# A nanobody against an acidic helical surface

How does a binder grip a surface crowded with carboxylates? Aspartate and glutamate are costly to strip of water unless they receive polar partners in return, and at this largely helical site they lie among leucine, alanine and valine side chains.

The target is an HTH gntR-type domain-containing protein from Intrasporangiaceae: MKLLERRSTSDHISDELRQMIIEGTLGPGEQLAEARIAEQLGVSRAPVREALQQLVQQKLLVAARNKGVTVVSFTASDIWEIYDARCAIESHAAVRIVEGGPGARARAVDRLGEVLGKLRVAVKRGDSRQISAADLDFHTTLVAAAGNSRLVDAYSILSAQTLTCINRLELALPSGDEVVDDHELLIDAIASGDKDATVKAINDHLTVAASHLTGPPASGTGNGRRPD

The starting binder is a nanobody: QVQLVESGGGLVQAGGSLRLSCAASESLFSFYAMGWFRQAPGPEREFVATILRRTDSTYYRNSVKGRFTISRDNAKNTVYLQMNNMKPEDTAVYYCAAKRGGGIFKPESYDYWGQGTQVTVSS

Co-folded model of the target and the binder:
Amino acid sequence: MKLLERRSTSDHISDELRQMIIEGTLGPGEQLAEARIAEQLGVSRAPVREALQQLVQQKLLVAARNKGVTVVSFTASDIWEIYDARCAIESHAAVRIVEGGPGARARAVDRLGEVLGKLRVAVKRGDSRQISAADLDFHTTLVAAAGNSRLVDAYSILSAQTLTCINRLELALPSGDEVVDDHELLIDAIASGDKDATVKAINDHLTVAASHLTGPPASGTGNGRRPD
Amino acid sequence: QVQLVESGGGLVQAGGSLRLSCAASESLFSFYAMGWFRQAPGPEREFVATILRRTDSTYYRNSVKGRFTISRDNAKNTVYLQMNNMKPEDTAVYYCAAKRGGGIFKPESYDYWGQGTQVTVSS
Repeated sequence: MKLLERRSTSDHISDELRQMIIEGTLGPGEQLAEARIAEQLGVSRAPVREALQQLVQQKLLVAARNKGVTVVSFTASDIWEIYDARCAIESHAAVRIVEGGPGARARAVDRLGEVLGKLRVAVKRGDSRQISAADLDFHTTLVAAAGNSRLVDAYSILSAQTLTCINRLELALPSGDEVVDDHELLIDAIASGDKDATVKAINDHLTVAASHLTGPPASGTGNGRRPD
Repeated sequence: QVQLVESGGGLVQAGGSLRLSCAASESLFSFYAMGWFRQAPGPEREFVATILRRTDSTYYRNSVKGRFTISRDNAKNTVYLQMNNMKPEDTAVYYCAAKRGGGIFKPESYDYWGQGTQVTVSS
């Protein structure tokens, strides 16, 4: 007999809370009390506890002793660490694609081109949420194209944190066309078959992004170099 | 209508150096990327080097890495290609090009081109 794959009550609660965190309706450091959420939603505490545990595992909530959890608050150091970890995973995935030969490169280029099309549409519409989602979908698709499910699983935690950082801060992206051009460059580098150019393009892309998210430089030229 | 103007080509002995310059109008200099391509006898222009406007990130053809350096001077709206340790295989007409955005490695992607400057490396 096949088990039903219906979404549980805790999955629905988790999805709703995640969306509120990403959109900023639940702000950084805000405390989420299990009992209060259960009362407001008209549900028992068990599915709420499960949903909160899922969000703690996704690094969107931080456990606060026995009182429930708080919404994560990312520091500049946290953002640099997130993007450094992304560089490691995305660069390795891209190298595997390039080393996979012309067929693997062509398949990855096609998949990334489809996502670039979505990004282009979002930019034309000026829809900042769709731009953020398509931007991250591009990088998630890149990691997936390497064909290693362990990289995908490891990356999924970073992707949730990344989307929260981008949407929460609502930082001005480069002029709309530049976002598309920056991602098209990554596709072009992979298509060229040049591993060094591909790694450099990914690292420069992510370093610039992290620099924009962390705000004005303390004393530097503003070239986007990492602090330390 | 202002175009891209290359200069600095000429004859050099193997192992020698040349520096190419590309003067651009302010509007072209503000494009996403500026770069150098070259055409030896044959049908294709090949990618040599590119520099991005916003980040100053540089990209090179593998055969010139470590020998060639692309740079820019924002005050003069000029892009340079410093070519060191030159080889006879570097003999070509060198073209400066400018690109609004997108792919930077393919010559068909570039919107504007200079007239070219001959570089000849004698053995």

Numbering is sequential along each chain and follows no antibody scheme. Nothing here is measured; all structures and outcomes are computed predictions.

## The three loops and the target's carboxylates

S57R/I104H changes two binder loops. Ser57 in CDR2 hydrogen-bonds to target Asp204, while Ile104 in CDR3 rests against target Leu185 and hydrogen-bonds through its backbone to Asp188. In this variant, predicted recognition of the target is far poorer than in the starting design, which remains the current lead. No reliable bound arrangement emerges. Arginine may be too long for serine's place, or histidine too polar beside leucine, but the effects cannot be separated.

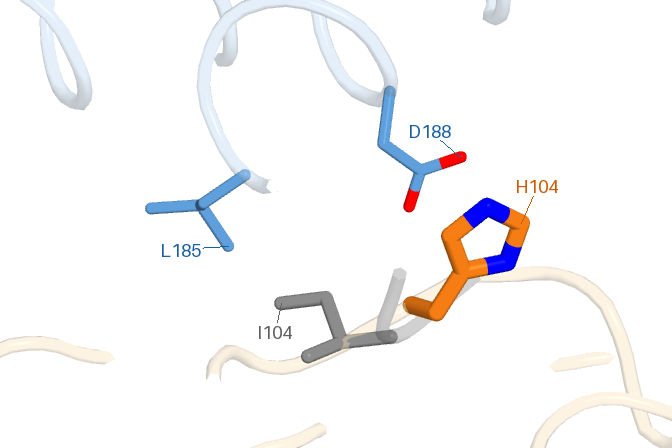
I104H overlaid on the earlier pose, with the old side chain in gray, the new one in orange, and target Leu185 and Asp188 in blue. Only one of the repeated predictions is pictured each time, with dashes for its possible hydrogen bonds; some don't hold up in repeat predictions, and the text doesn't count them.

Y32K replaces a CDR1 tyrosine that lies against target Asp181 and hydrogen-bonds to its backbone and to Asp182. The variant should, by prediction, bind less tightly than the current lead and is dropped. Lys32 forms a salt bridge with Asp181 but gives up the tyrosine's hydrogen bonds. Opposite charge alone apparently does not replace a ring and hydroxyl that engage neighboring aspartates.

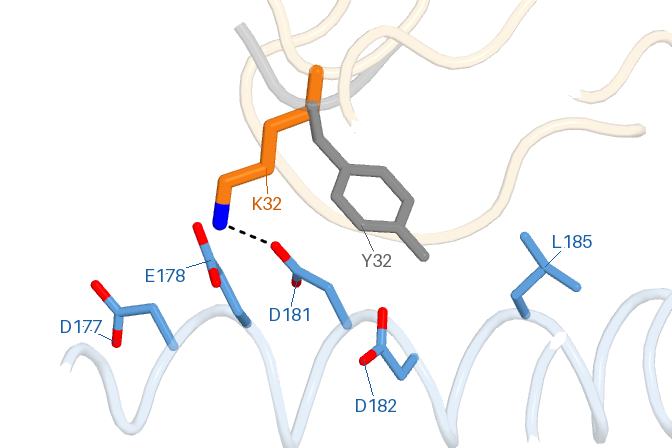
Y32K beside target Glu178, Asp181, Asp182 and Leu185.

G102K adds a side chain to a CDR3 glycine whose backbone hydrogen-bonds to target Asp181. Placed in the current lead, it shifts modelled binding very unfavorably and is set aside. The binder can no longer be placed with confidence. The loop probably needs glycine's small size or backbone freedom to approach the helix.

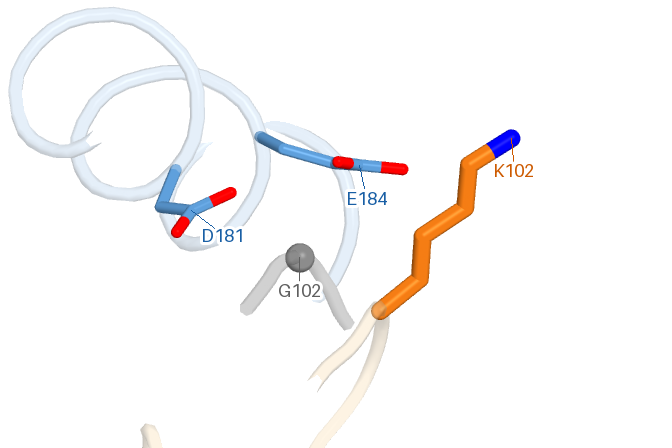
G102K near target Asp181 and Glu184.

T58N alters a CDR2 residue that only grazes target Lys200. The variant is predicted to bind more strongly than the current lead and takes its place. Asn58 still only grazes Lys200. Elsewhere, binder Arg53 gains a salt bridge to target Glu178 and binder Gly102 a backbone hydrogen bond to target Glu184, while binder Tyr32 loses its bond to the Asp181 backbone. The benefit seems indirect, perhaps a small resettling of the loops.

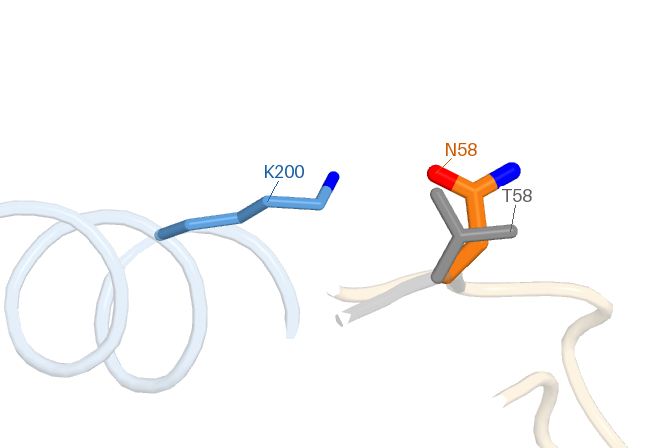
T58N next to target Lys200.

## Along the helix from Glu178 to Ala189

F105L changes a CDR3 phenylalanine that sits against target Asp188, Ala189 and Ala197, with a backbone hydrogen bond to Asp188. Computed recognition is much poorer than in the current lead, so Phe105 stays. The variant has no dependable binding geometry. The target's small alanines likely leave a hollow that a broad ring fills better than leucine does.

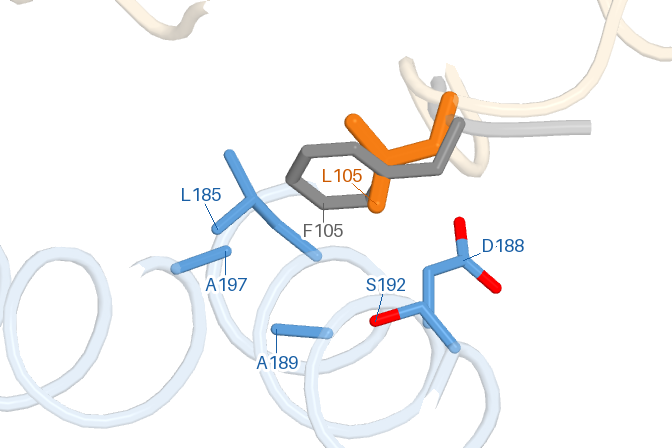
F105L among target Leu185, Asp188, Ala189, Ser192 and Ala197.

R54N/I104F replaces CDR2 Arg54, which touches target Pro174 and forms salt bridges with Glu178 and Asp182, along with Ile104, which contacts target Leu185 and Asp188. The variant is expected to bind far less tightly than the current lead and is discarded. Its position on the target is uncertain. Neutral asparagine cannot maintain the salt bridges, and phenylalanine may crowd Leu185; either could be responsible.

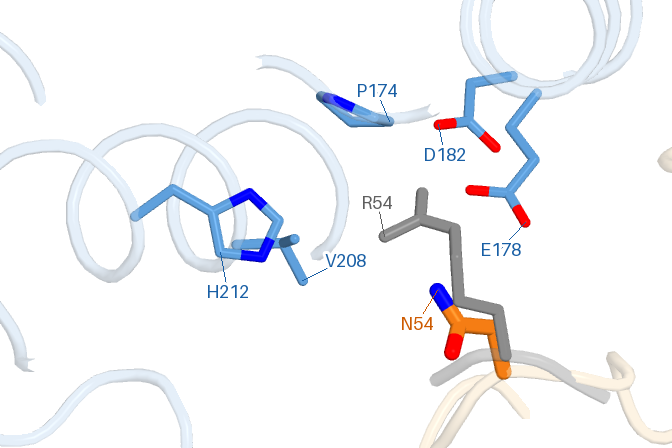
R54N overlaid on the earlier pose, near target Pro174, Glu178 and Asp182.

L28I/G103R alters CDR1 Leu28, which has no lasting target contact, and CDR3 Gly103, which brushes target Glu184 and Asp188. The pair shifts predicted binding favorably, and both changes join T58N in the current lead. Arg103 lies along both acidic residues and forms a salt bridge with Glu184, while Ile28 remains off the interface. Arginine is the more plausible contributor, though neither change is tested alone.

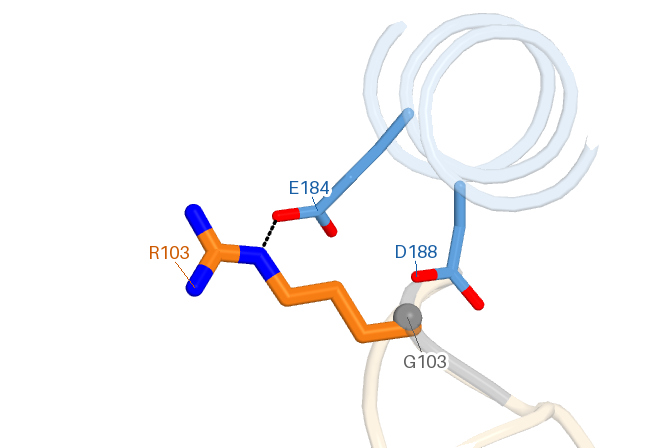
G103R with target Glu184 and Asp188.

## The patch around Leu185 and its acidic border

Y59G removes a CDR2 ring that rests on target Leu185, Lys200 and Ala201. The variant is modelled to bind much less strongly than the current lead and is not kept. No convincing complex results. Tyrosine probably supplies important nonpolar coverage here, and glycine may also loosen the binder's backbone.

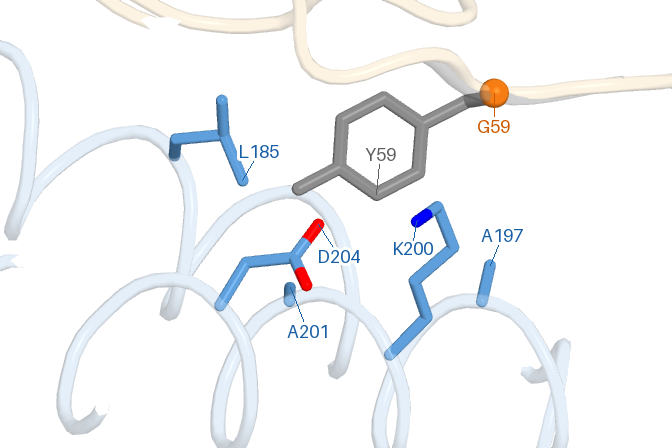
Y59G overlaid on the earlier pose, facing target Leu185, Ala197, Lys200 and Ala201.

G102W/F105W puts tryptophan at Gly102, whose backbone bonds to target Glu184, and at Phe105, which covers target Asp188, Ala189 and Ala197. Predicted recognition falls far below that of the current lead, which stands. The new contacts cannot be trusted. Crowding at position 102 would agree with G102K, leaving open whether position 105 could accept tryptophan alone.

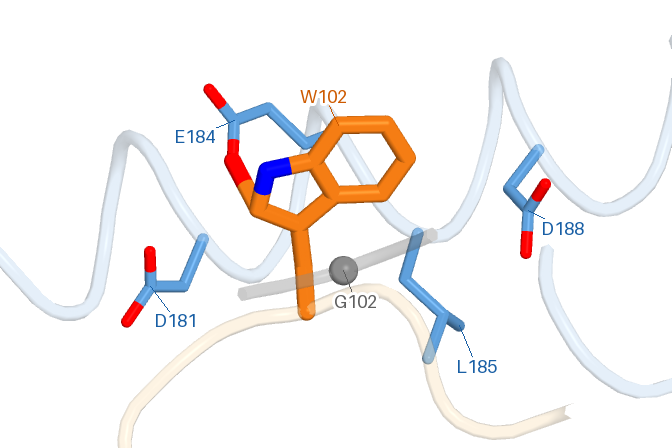
G102W beside target Asp181, Glu184, Leu185 and Asp188.

R103L/F105K replaces the arginine paired with target Glu184 and the phenylalanine over target Ala189 and Ala197. This variant is expected to bind much less tightly than the current lead and is dropped. It finds no well-defined position. A likely reason is mismatched chemistry, with leucine offered to carboxylates and a charged amine to alanines.

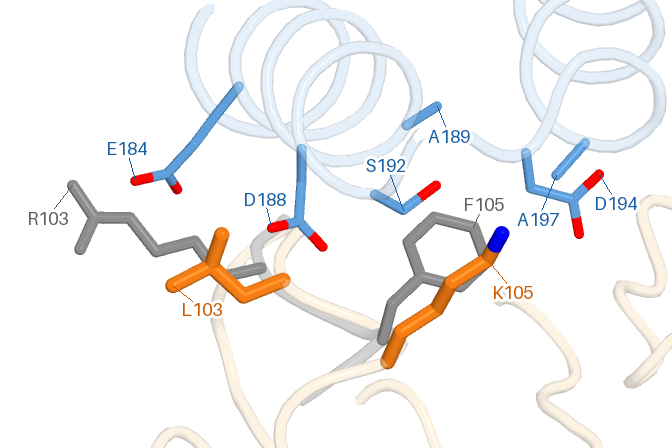
R103L/F105K overlaid on the earlier pose, with target Glu184, Asp188, Ala189 and Ala197.

Y59S/G102A changes the tyrosine on target Leu185, Lys200 and Ala201 and the glycine bonded to target Glu184. In the current lead, the pair causes a large unfavorable shift in computed binding and is not retained. The bound geometry is unresolved. Serine lacks the ring's surface, and even a methyl group might disturb position 102, though this variant cannot establish that.

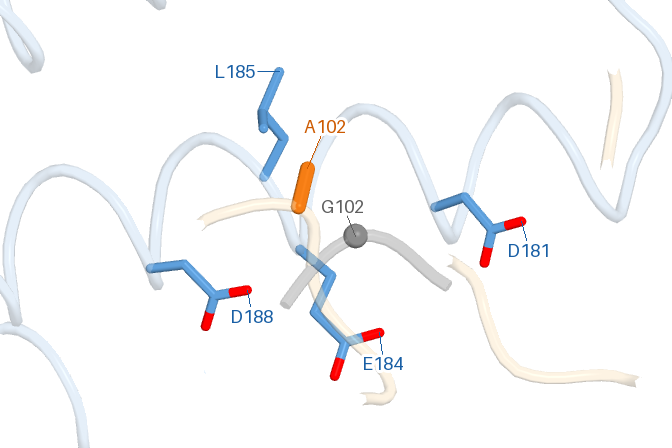
G102A near target Asp181, Glu184, Leu185 and Asp188.

## CDR2 and the flanks of CDR3

D56G/S109Y changes Asp56 in CDR2 and Ser109 in CDR3, neither in steady contact with the target. The variant is predicted to bind more strongly and becomes the current lead. Gly56 makes no lasting contact, and Tyr109 just reaches target Asp188. Binder Phe105 gains contact with target Leu185 as binder Tyr32 loses it, and binder Arg103 loses its salt bridge to Glu184. These contacts do not clearly explain the gain, although removing a negative charge near an acidic target may help.

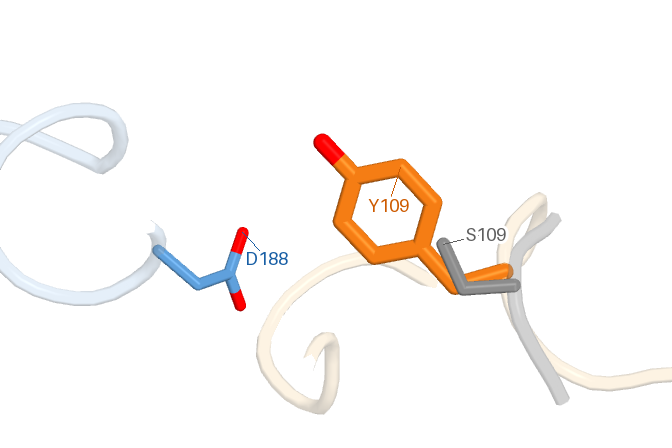
S109Y near target Asp188.

N58E/Y59W alters Asn58, at the edge of target Lys200, and Tyr59, now resting on target Leu185, Ala197, Lys200 and Ala201. Modelled recognition is far poorer than in the current lead, which is retained. Trp59 keeps the same neighbors, and the Glu58 backbone hydrogen-bonds to Lys200. However, binder Lys65 loses a salt bridge to target Asp196, and binder Ser57 and Arg103 lose close packing against target Asp204 and Glu184, respectively. The larger ring may displace the binder, or the added negative charge may be repelled.

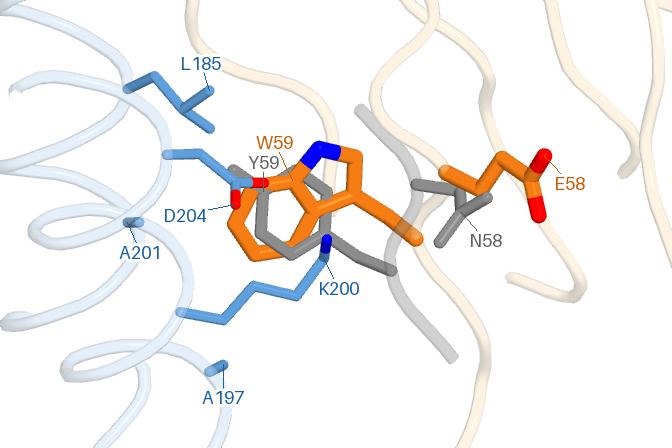
N58E/Y59W with target Leu185, Ala197, Lys200, Ala201 and Asp204.

Y59V/R100N changes the same tyrosine, along with CDR3 Arg100, which lightly touches target Asp181. The variant is expected to bind far less tightly than the current lead and is set aside. No reliable interface forms. Valine is probably too short to cover the tyrosine's patch, and losing a positive charge may add to the cost.

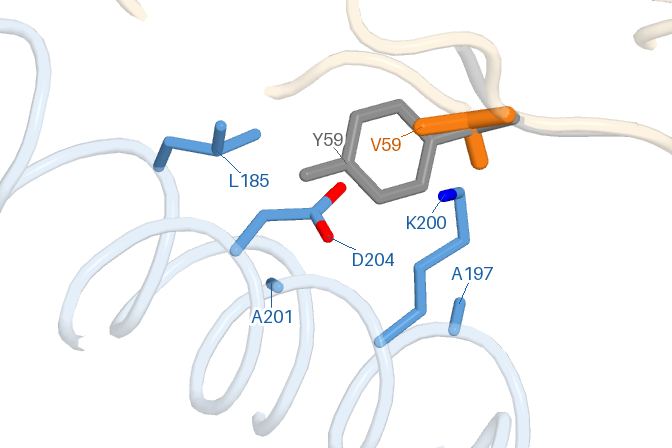
Y59V overlaid on the earlier pose, facing target Leu185, Ala197, Lys200 and Ala201.

## The interface as a whole

The best design carries L28I/D56G/T58N/G103R/S109Y. Its interface is modelled with confidence, and its predicted binding is far better than that of the starting design.

Its sequence is: QVQLVESGGGLVQAGGSLRLSCAASESIFSFYAMGWFRQAPGPEREFVATILRRTGSNYYRNSVKGRFTISRDNAKNTVYLQMNNMKPEDTAVYYCAAKRGGRIFKPEYYDYWGQGTQVTVSS

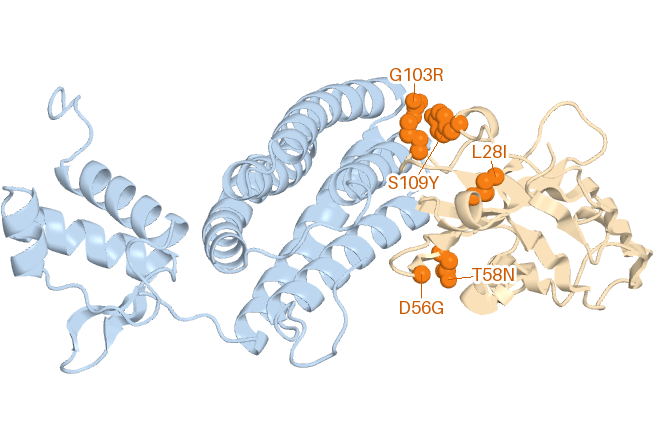
The final complex, with the target in pale blue, the binder in pale orange and side chains that differ from the start as orange spheres.

The predictions favor a binder that covers the target's Leu185 and nearby alanines with well-fitted rings, Tyr59 and Phe105, with aliphatic Ile104 alongside. They favor glycine at position 102, in a CDR3 whose backbone hydrogen-bonds to target Glu184 and Asp188. Around this center, the favored design meets carboxylates with hydroxyls at Tyr32 and Ser57 and positive side chains at Arg53, Arg54, Lys65 and Arg103, although of these only Tyr32 is tested alone.

The predictions argue against shrinking either central ring, adding bulk at position 102, or trading a fitted residue for lysine merely because the target is acidic. The modelled gains come from positions that initially touch the target lightly or not at all, with the central residues left in place.